The target is 2-C-methyl-D-erythritol 4-phosphate cytidylyltransferase from Bacteroidales, an enzyme of isoprenoid precursor synthesis.

Target sequence: MTETTIYCIIVAAGTGTRFGSDLPKQFCDMNGKPVLMHTIDGLRKACRNVKIVLVLNKAHIDFWHELCAGHDFISPTEVTGGGTRWESVKNALSTITIPESGKSIIMVHDGARPVVDSQLVARIIEAARQSTGVIPVVPVSDSLRHLSPDGSSTPVDRSEFRAVQTPQAFDGKLLLDAYSLPYRHDFTDDASVMAAAGHDDITLVDGDPHNIKITLPDDIKIASLYIEK

The starting binder is an 84-residue helical minibinder: MSEEEVREIVHRAFKRIMRILKRVNPENRERAEREVKEILRELEELEKKLSPGNAEYLKQMIRLFREYAAMQFELFDLDQRLRQ

Co-folded model of the target and the binder:
Amino acid sequence: MTETTIYCIIVAAGTGTRFGSDLPKQFCDMNGKPVLMHTIDGLRKACRNVKIVLVLNKAHIDFWHELCAGHDFISPTEVTGGGTRWESVKNALSTITIPESGKSIIMVHDGARPVVDSQLVARIIEAARQSTGVIPVVPVSDSLRHLSPDGSSTPVDRSEFRAVQTPQAFDGKLLLDAYSLPYRHDFTDDASVMAAAGHDDITLVDGDPHNIKITLPDDIKIASLYIEK
Amino acid sequence: MSEEEVREIVHRAFKRIMRILKRVNPENRERAEREVKEILRELEELEKKLSPGNAEYLKQMIRLFREYAAMQFELFDLDQRLRQ
Repeated sequence: MTETTIYCIIVAAGTGTRFGSDLPKQFCDMNGKPVLMHTIDGLRKACRNVKIVLVLNKAHIDFWHELCAGHDFISPTEVTGGGTRWESVKNALSTITIPESGKSIIMVHDGARPVVDSQLVARIIEAARQSTGVIPVVPVSDSLRHLSPDGSSTPVDRSEFRAVQTPQAFDGKLLLDAYSLPYRHDFTDDASVMAAAGHDDITLVDGDPHNIKITLPDDIKIASLYIEK
Repeated sequence: MSEEEVREIVHRAFKRIMRILKRVNPENRERAEREVKEILRELEELEKKLSPGNAEYLKQMIRLFREYAAMQFELFDLDQRLRQ
């Protein structure tokens, strides 16, 4: 049986407090449309049958609809986020019904990562067929220092470290099961939730250096160089 | 004023703001910002005349429109510096 159902949760529920602004950068225009629309379009192009769940801050939903109307953009299924990233992902998962048979893969992706390469997504999905969790990674380009409690530091071998990206992909049934656990403050990402549920088989795949997260206005210009080439 | 009427006013105001932002150039940069601020001020005056629920909705949308426009002007200004 080769049938696989693929979902992607796009997390865009943050308040975006950069420069004192309440508006996250993913709503700003890049190449004539919002960053978040590039993210959604990129996923739709990379995985034609993906079922997207978009997580938004409640305070931004009407604004998002104005952006959609202005761009004639069809929004995917929307869910309001919670007070934490964990709550936001859990809210999205509550709208997903996993088929009784066949493989299901749930990806979780940052709304502020608009450069979604089809080959990257293919690598992630392929690995997720054989693994409980998949994380795309890139080499660390800057030298790293290990900090001691006394404020001193030592160099480390950066070749032993990786920078993580999204989309991250998980076995759908196992991810739903893992999110049935009560919230804990040490749940920093979906992989930590999976580990707490006993599912710590994580496969790393090559990421994409162009798959940057928009955190500053300059990042929009940088990301625009990578889209539509 | 009904919720539907307020939402239509907000919709038309956002369309006006979007049109201004899409046409920003070095010659009109300051005028464009003044025009956006004027649209937002008109909405603020309307806010003062609304029921508490409609006023809260409009206040939130004004804040988001202002921040959206501010970011677009910041990106325009950055692009101008990078062309040097």

The site on the target spans a helical stretch from Ala59 to His71, the segment from Ser21 to Asp29, and a helix running from Pro217 to Lys221. It mixes hydrophobic side chains with acidic ones, and the binder meets it with helices 1 and 3. Binding was never measured, so every structure and outcome here is a computed prediction.

With F14Y and E74R, the first variant is predicted to fall far behind the starting design, our incumbent. On helix 1, Tyr14 keeps the target's Glu66 and Leu67 but loses Phe63, perhaps because its hydroxyl suits that nonpolar contact poorly. On helix 3, Arg74 rests on the target's Pro217, as glutamate did.

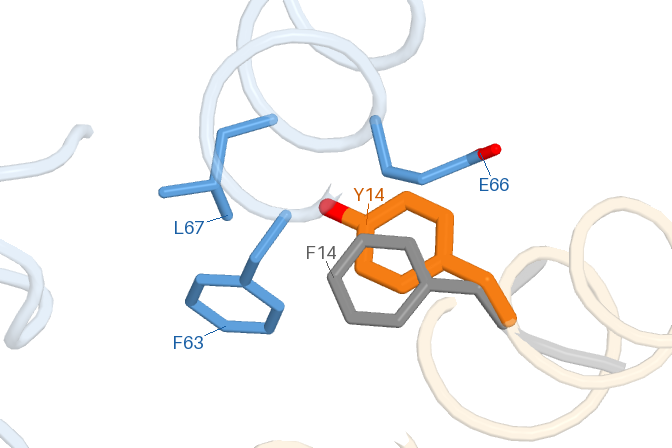
F14Y beside the target's Phe63, Glu66 and Leu67, with the old side chain gray, the new one orange and target residues blue. Each close-up shows one of several predicted models, with close polar atoms joined by dashes; a bond that most other predictions lack is treated as absent in the text.

Should K22R and Q60H be made, predicted recognition of the target improves. Helix 1's Lys22 had no stable contact, whereas arginine hydrogen-bonds to the target's Gly70 backbone. On helix 3, Gln60 only grazed the target's Ala59, while histidine packs against it and bonds to its backbone. Either new bond could help, and both edits enter the incumbent.

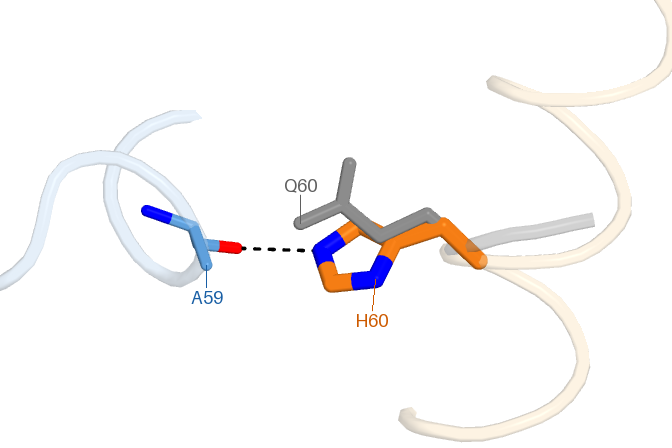
Q60H beside the target's Ala59.

The F14K, Y57E variant performs far worse than the incumbent in prediction. No reliable pose emerges. Plausibly, lysine is a poor substitute against the target's Phe63 and Leu67, and glutamate is repelled by the target's Asp62, where helix 3's Tyr57 lay.

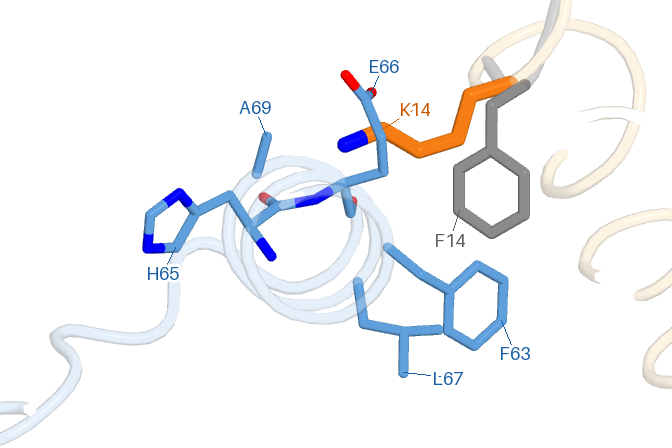
F14K, laid onto the earlier design's pose, near the target's Phe63, Glu66 and Leu67.

The L75W, D79E variant is expected to bind much worse. On helix 3, Leu75 sat against the target's Ile220, and tryptophan also reaches Asp29, Met30 and Lys221. Glu79 loses aspartate's salt bridge to that lysine, and packing elsewhere on the helix is lost, so the larger ring may be crowding the interface.

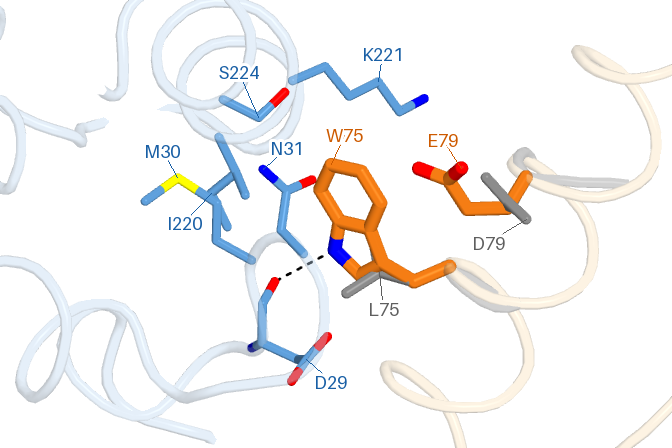
L75W and D79E, with the old binder laid onto the new pose, near the target's Asp29, Met30, Ile220 and Lys221.

Introduced together, F14T and E67R leave predicted binding about the same. Thr14 gives up the target's Phe63 and Leu67 but hydrogen-bonds to Glu66, while the binder's Met18 picks up Leu67. Arg67, on helix 3, touches the target's Leu23 and removes a like-charge clash with Asp22. Losses and gains may cancel, and the incumbent stays.

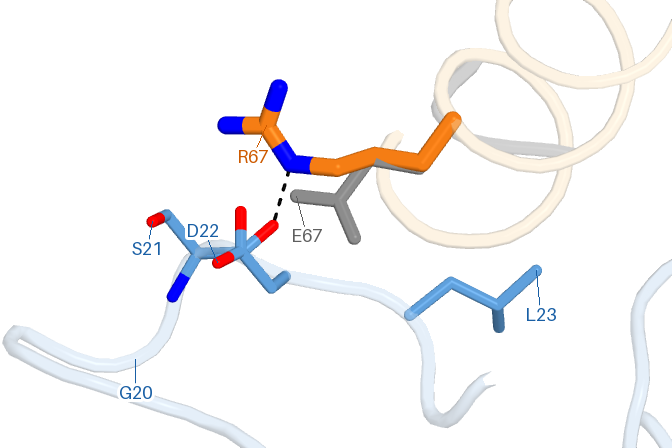
E67R beside the target's Ser21, Asp22 and Leu23.

If F14Q and Y57L are tested, they should come out far behind the incumbent. Gln14 bonds to the target's Glu66 backbone but leaves Phe63 and Leu67, and Leu57 scarcely reaches the Asp62 that tyrosine covered. Since threonine was tolerated without those hydrophobic contacts, losing Tyr57 may contribute.

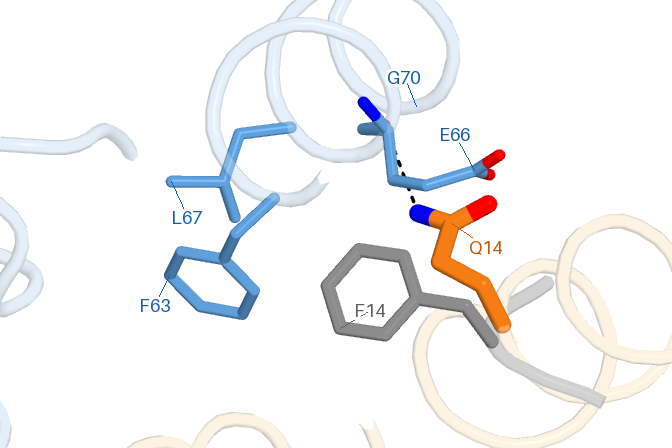
F14Q among the target's Phe63, Glu66, Leu67 and Gly70.

With M18L and L58V, modelled recognition improves. On helix 1, Leu18 packs on the target's Gly70, where methionine touched His71. Position 58, on helix 3, makes no lasting target contact as either residue. The contacts do not readily explain the gain, but both edits are carried forward.

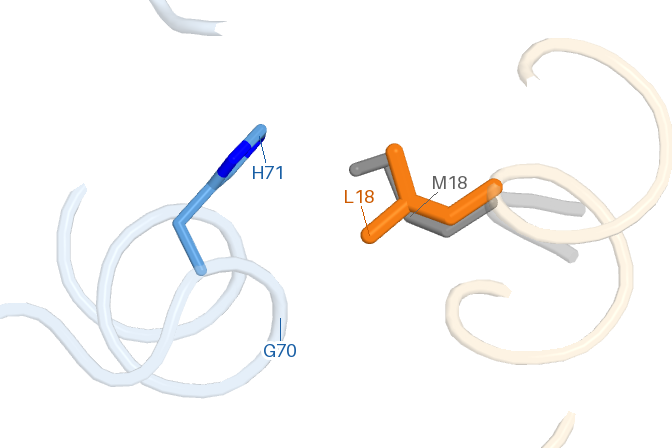
M18L beside the target's Gly70 and His71.

Against the target, the Y68I, Q72R variant is computed to perform far worse. It finds no dependable pose. Helix 3's Tyr68 had packed on the target's Leu23, Phe63 and Leu67 while hydrogen-bonding to Asp29, and Gln72 had held the Asp29 backbone. Isoleucine has neither tyrosine's reach nor its hydroxyl, a likely part of the cost.

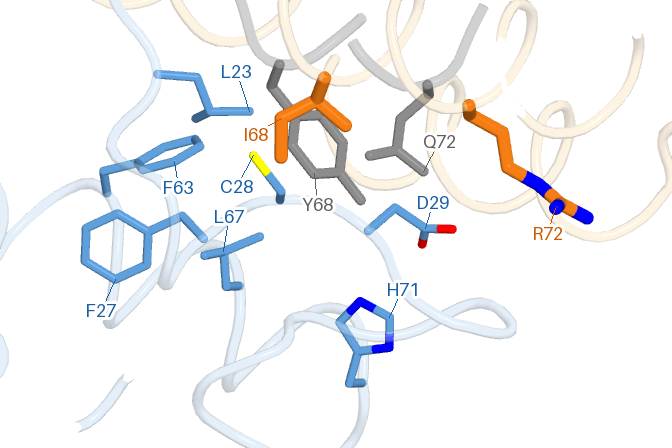
Y68I and Q72R near the target's Leu23, Asp29, Phe63 and Leu67.

The F14N, M71F variant is predicted to bind much worse. Asn14 retains only a glancing contact with the target's Glu66. On helix 3, Phe71 adds the target's Phe19 and Ile220 to methionine's Cys28 contact, but the binder's Tyr68 and Gln72 loosen their hold on Asp29. The rigid ring may displace its neighbors.

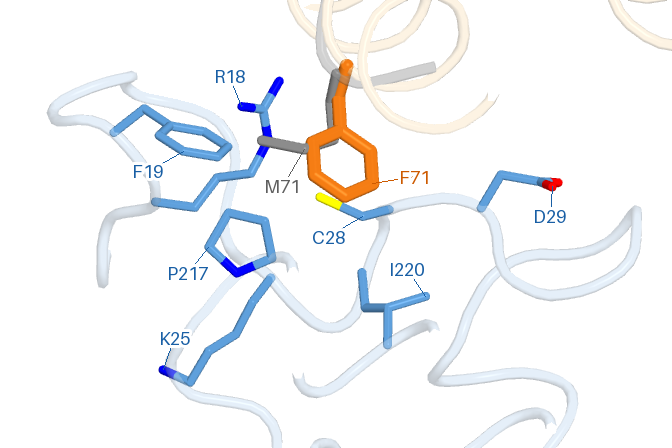
M71F among the target's Phe19, Cys28, Asp29 and Ile220.

H60G and E67A together have little effect on expected binding and are not kept. Gly60 loses the target's Ala59. Ala67 still packs on the target's Asp22 and Leu23, shedding glutamate's hydrogen bonds to that loop along with its repulsive charge. Either these contacts matter little or the changes offset each other.

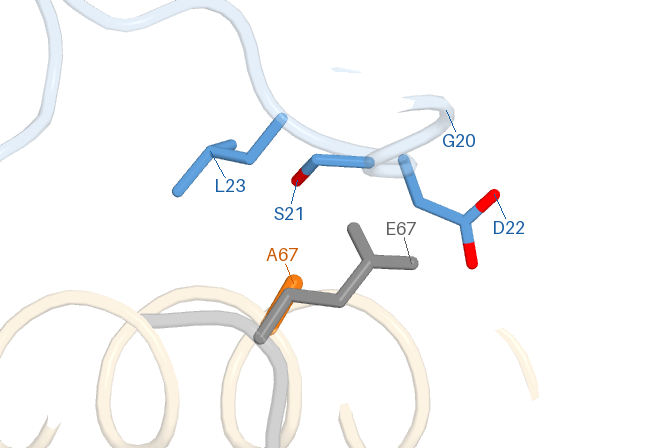
E67A beside the target's Ser21, Asp22 and Leu23.

If R7A and L18K are tested, the prediction puts them far behind the incumbent. The pose changes: helix 1's Ala7 cannot form arginine's salt bridge to the target's Asp62, and Lys18 leaves Gly70 to pair with that aspartate instead. Relocating the positive charge may pull the binder out of register.

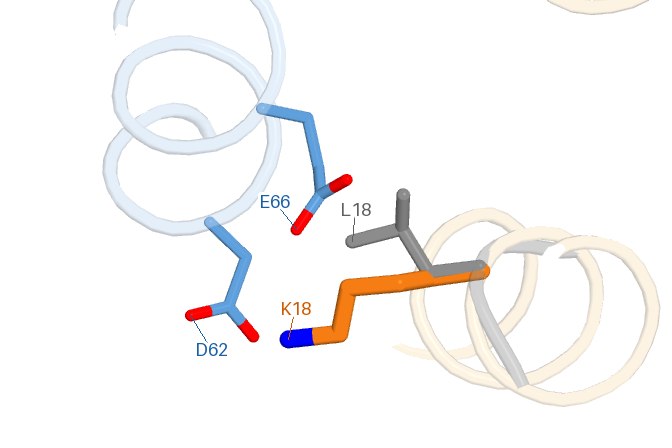
L18K, with the old binder laid onto the new pose, near the target's Asp62 and Glu66.

Should L78W and L82I be made, modelled recognition continues essentially unaltered. Near the end of helix 3, Trp78 keeps leucine's contacts with the target's Asp218 and Lys221 and adds a hydrogen bond to Asp218, while Ile82 lets go of Lys221. This edge seems accommodating, and the incumbent stands.

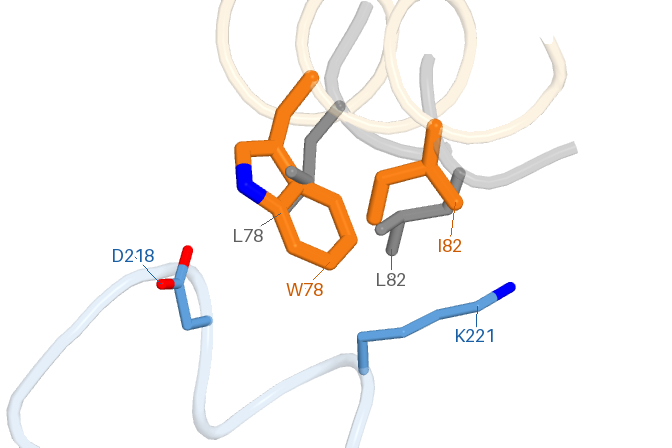
L78W and L82I beside the target's Asp218 and Lys221.

The F65W, Y68R variant performs far worse in the model. Arg68 keeps tyrosine's packing partners and forms a salt bridge with the target's Asp29. Trp65, on helix 3, extends from the target's Phe63 to Leu67, and the binder's Phe14 loses both. Crowding, or burying a charge among hydrophobic residues, could outweigh the salt bridge.

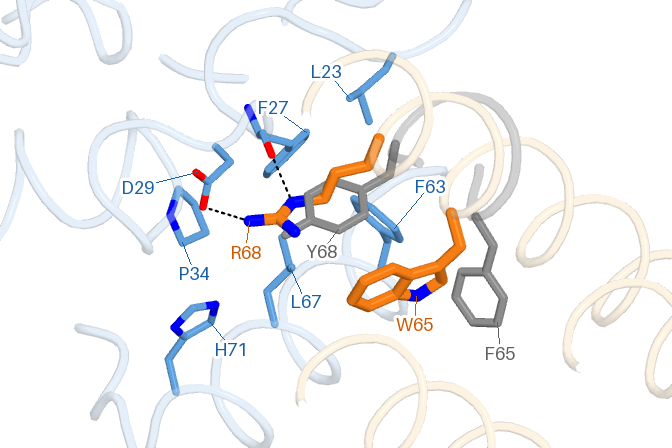
Y68R and F65W among the target's Leu23, Phe27, Asp29, Phe63 and Leu67.

The R7Q, M61F variant is also expected to bind much worse. Gln7 loses the salt bridge to the target's Asp62. On helix 3, Phe61 keeps methionine's contacts with the target's Asp62 and Phe63, but the binder's Tyr57 and His60 lose packing. Missing charge and added bulk are both plausible causes.

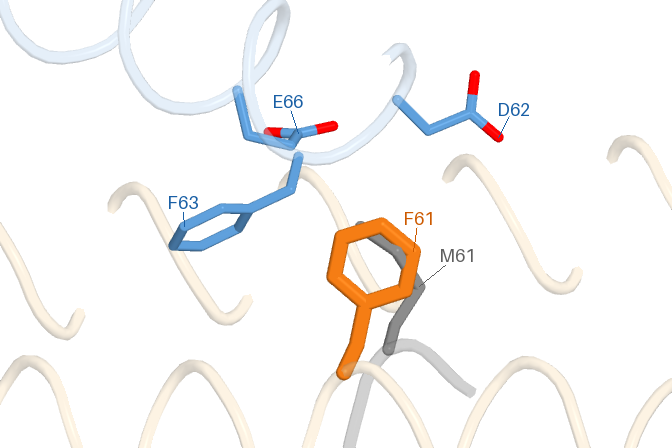
M61F beside the target's Asp62, Phe63 and Glu66.

When introduced, H11R and D79L barely alter predicted binding. On helix 1, Arg11 turns histidine's hydrogen bond with the target's Glu66 into a salt bridge and reaches Ala69. Leu79 trades its predecessor's salt bridge with the target's Lys221 for packing. The exchanges may balance, and neither is kept.

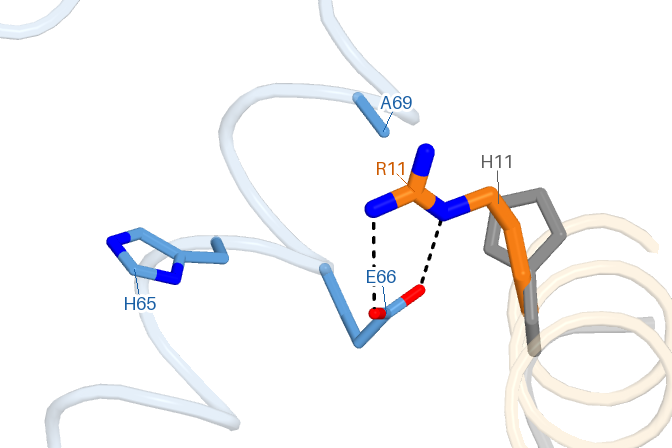
H11R beside the target's His65, Glu66 and Ala69.

If F14W and Y68V are tested, they should fall far behind the incumbent. The model cannot place this binder with confidence. Both original rings lay on the target's Phe63 and Leu67, where tryptophan may be too large and valine too short.

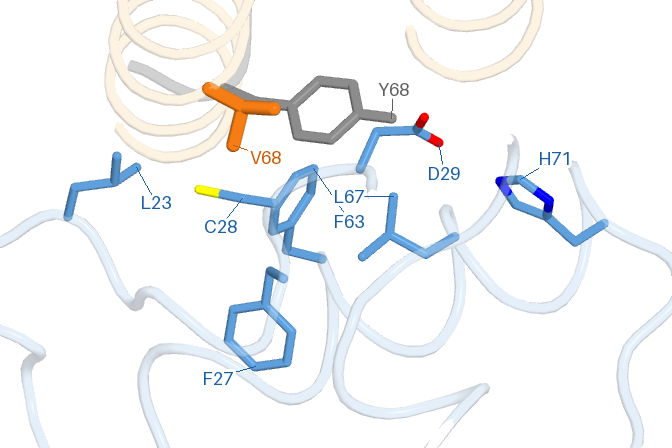
Y68V near the target's Leu23, Asp29, Phe63 and Leu67.

With L18M and E67A, computed recognition stays about level. Met18 keeps the target's Gly70 and regains His71, while Ala67 gives up glutamate's hydrogen bonds and touches only the target's Leu23. This hints that Val58 contributed to the earlier gain, though no variant isolates it. Neither edit is kept.

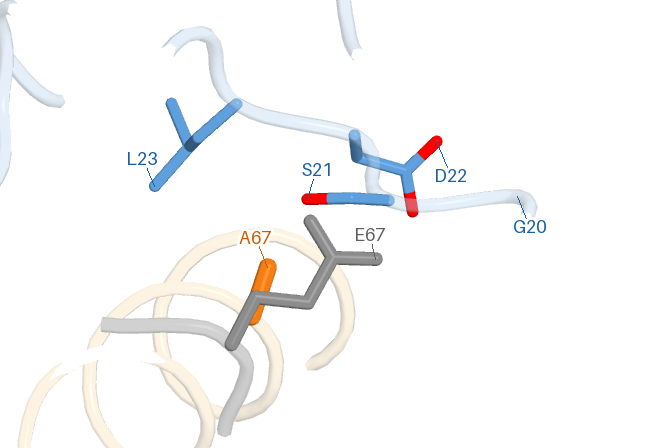
E67A next to the target's Ser21, Asp22 and Leu23.

The best design carries M18L, K22R, L58V and Q60H, and is predicted to bind far better than the start, with a confidently modelled interface: MSEEEVREIVHRAFKRILRILRRVNPENRERAEREVKEILRELEELEKKLSPGNAEYVKHMIRLFREYAAMQFELFDLDQRLRQ

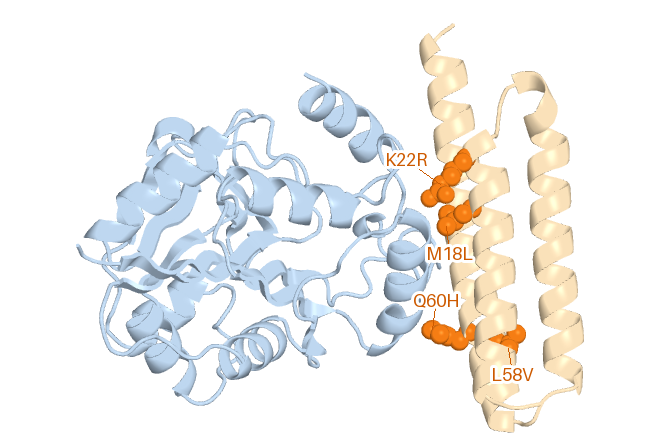
The final complex, with the target pale blue, the binder pale orange and side chains that differ from the start as orange spheres.

Because the edits came in pairs, preferences at single positions are inferences. The predictions favor covering the target's Phe63 and Leu67 with the binder's Phe14, Phe65 and Tyr68, whose hydroxyl joins Gln72 in holding the target's Asp29. Every variant replacing Tyr68 fares far worse, as does every one replacing Phe14 except the threonine paired with E67R.

Around that core, they favor a positive Arg7 and an aromatic Tyr57 at the target's Asp62, leucine or methionine at binder position 18, and the compact Val58. Arg22 and His60 supply hydrogen bonds to the target's backbone, though the histidine appears dispensable alongside E67A. Binder positions 11, 67, 78, 79 and 82 look more forgiving. The predictions argue against bulkier rings at binder positions 61, 65, 71 and 75 and against charges in the hydrophobic center, even when these bring new contacts.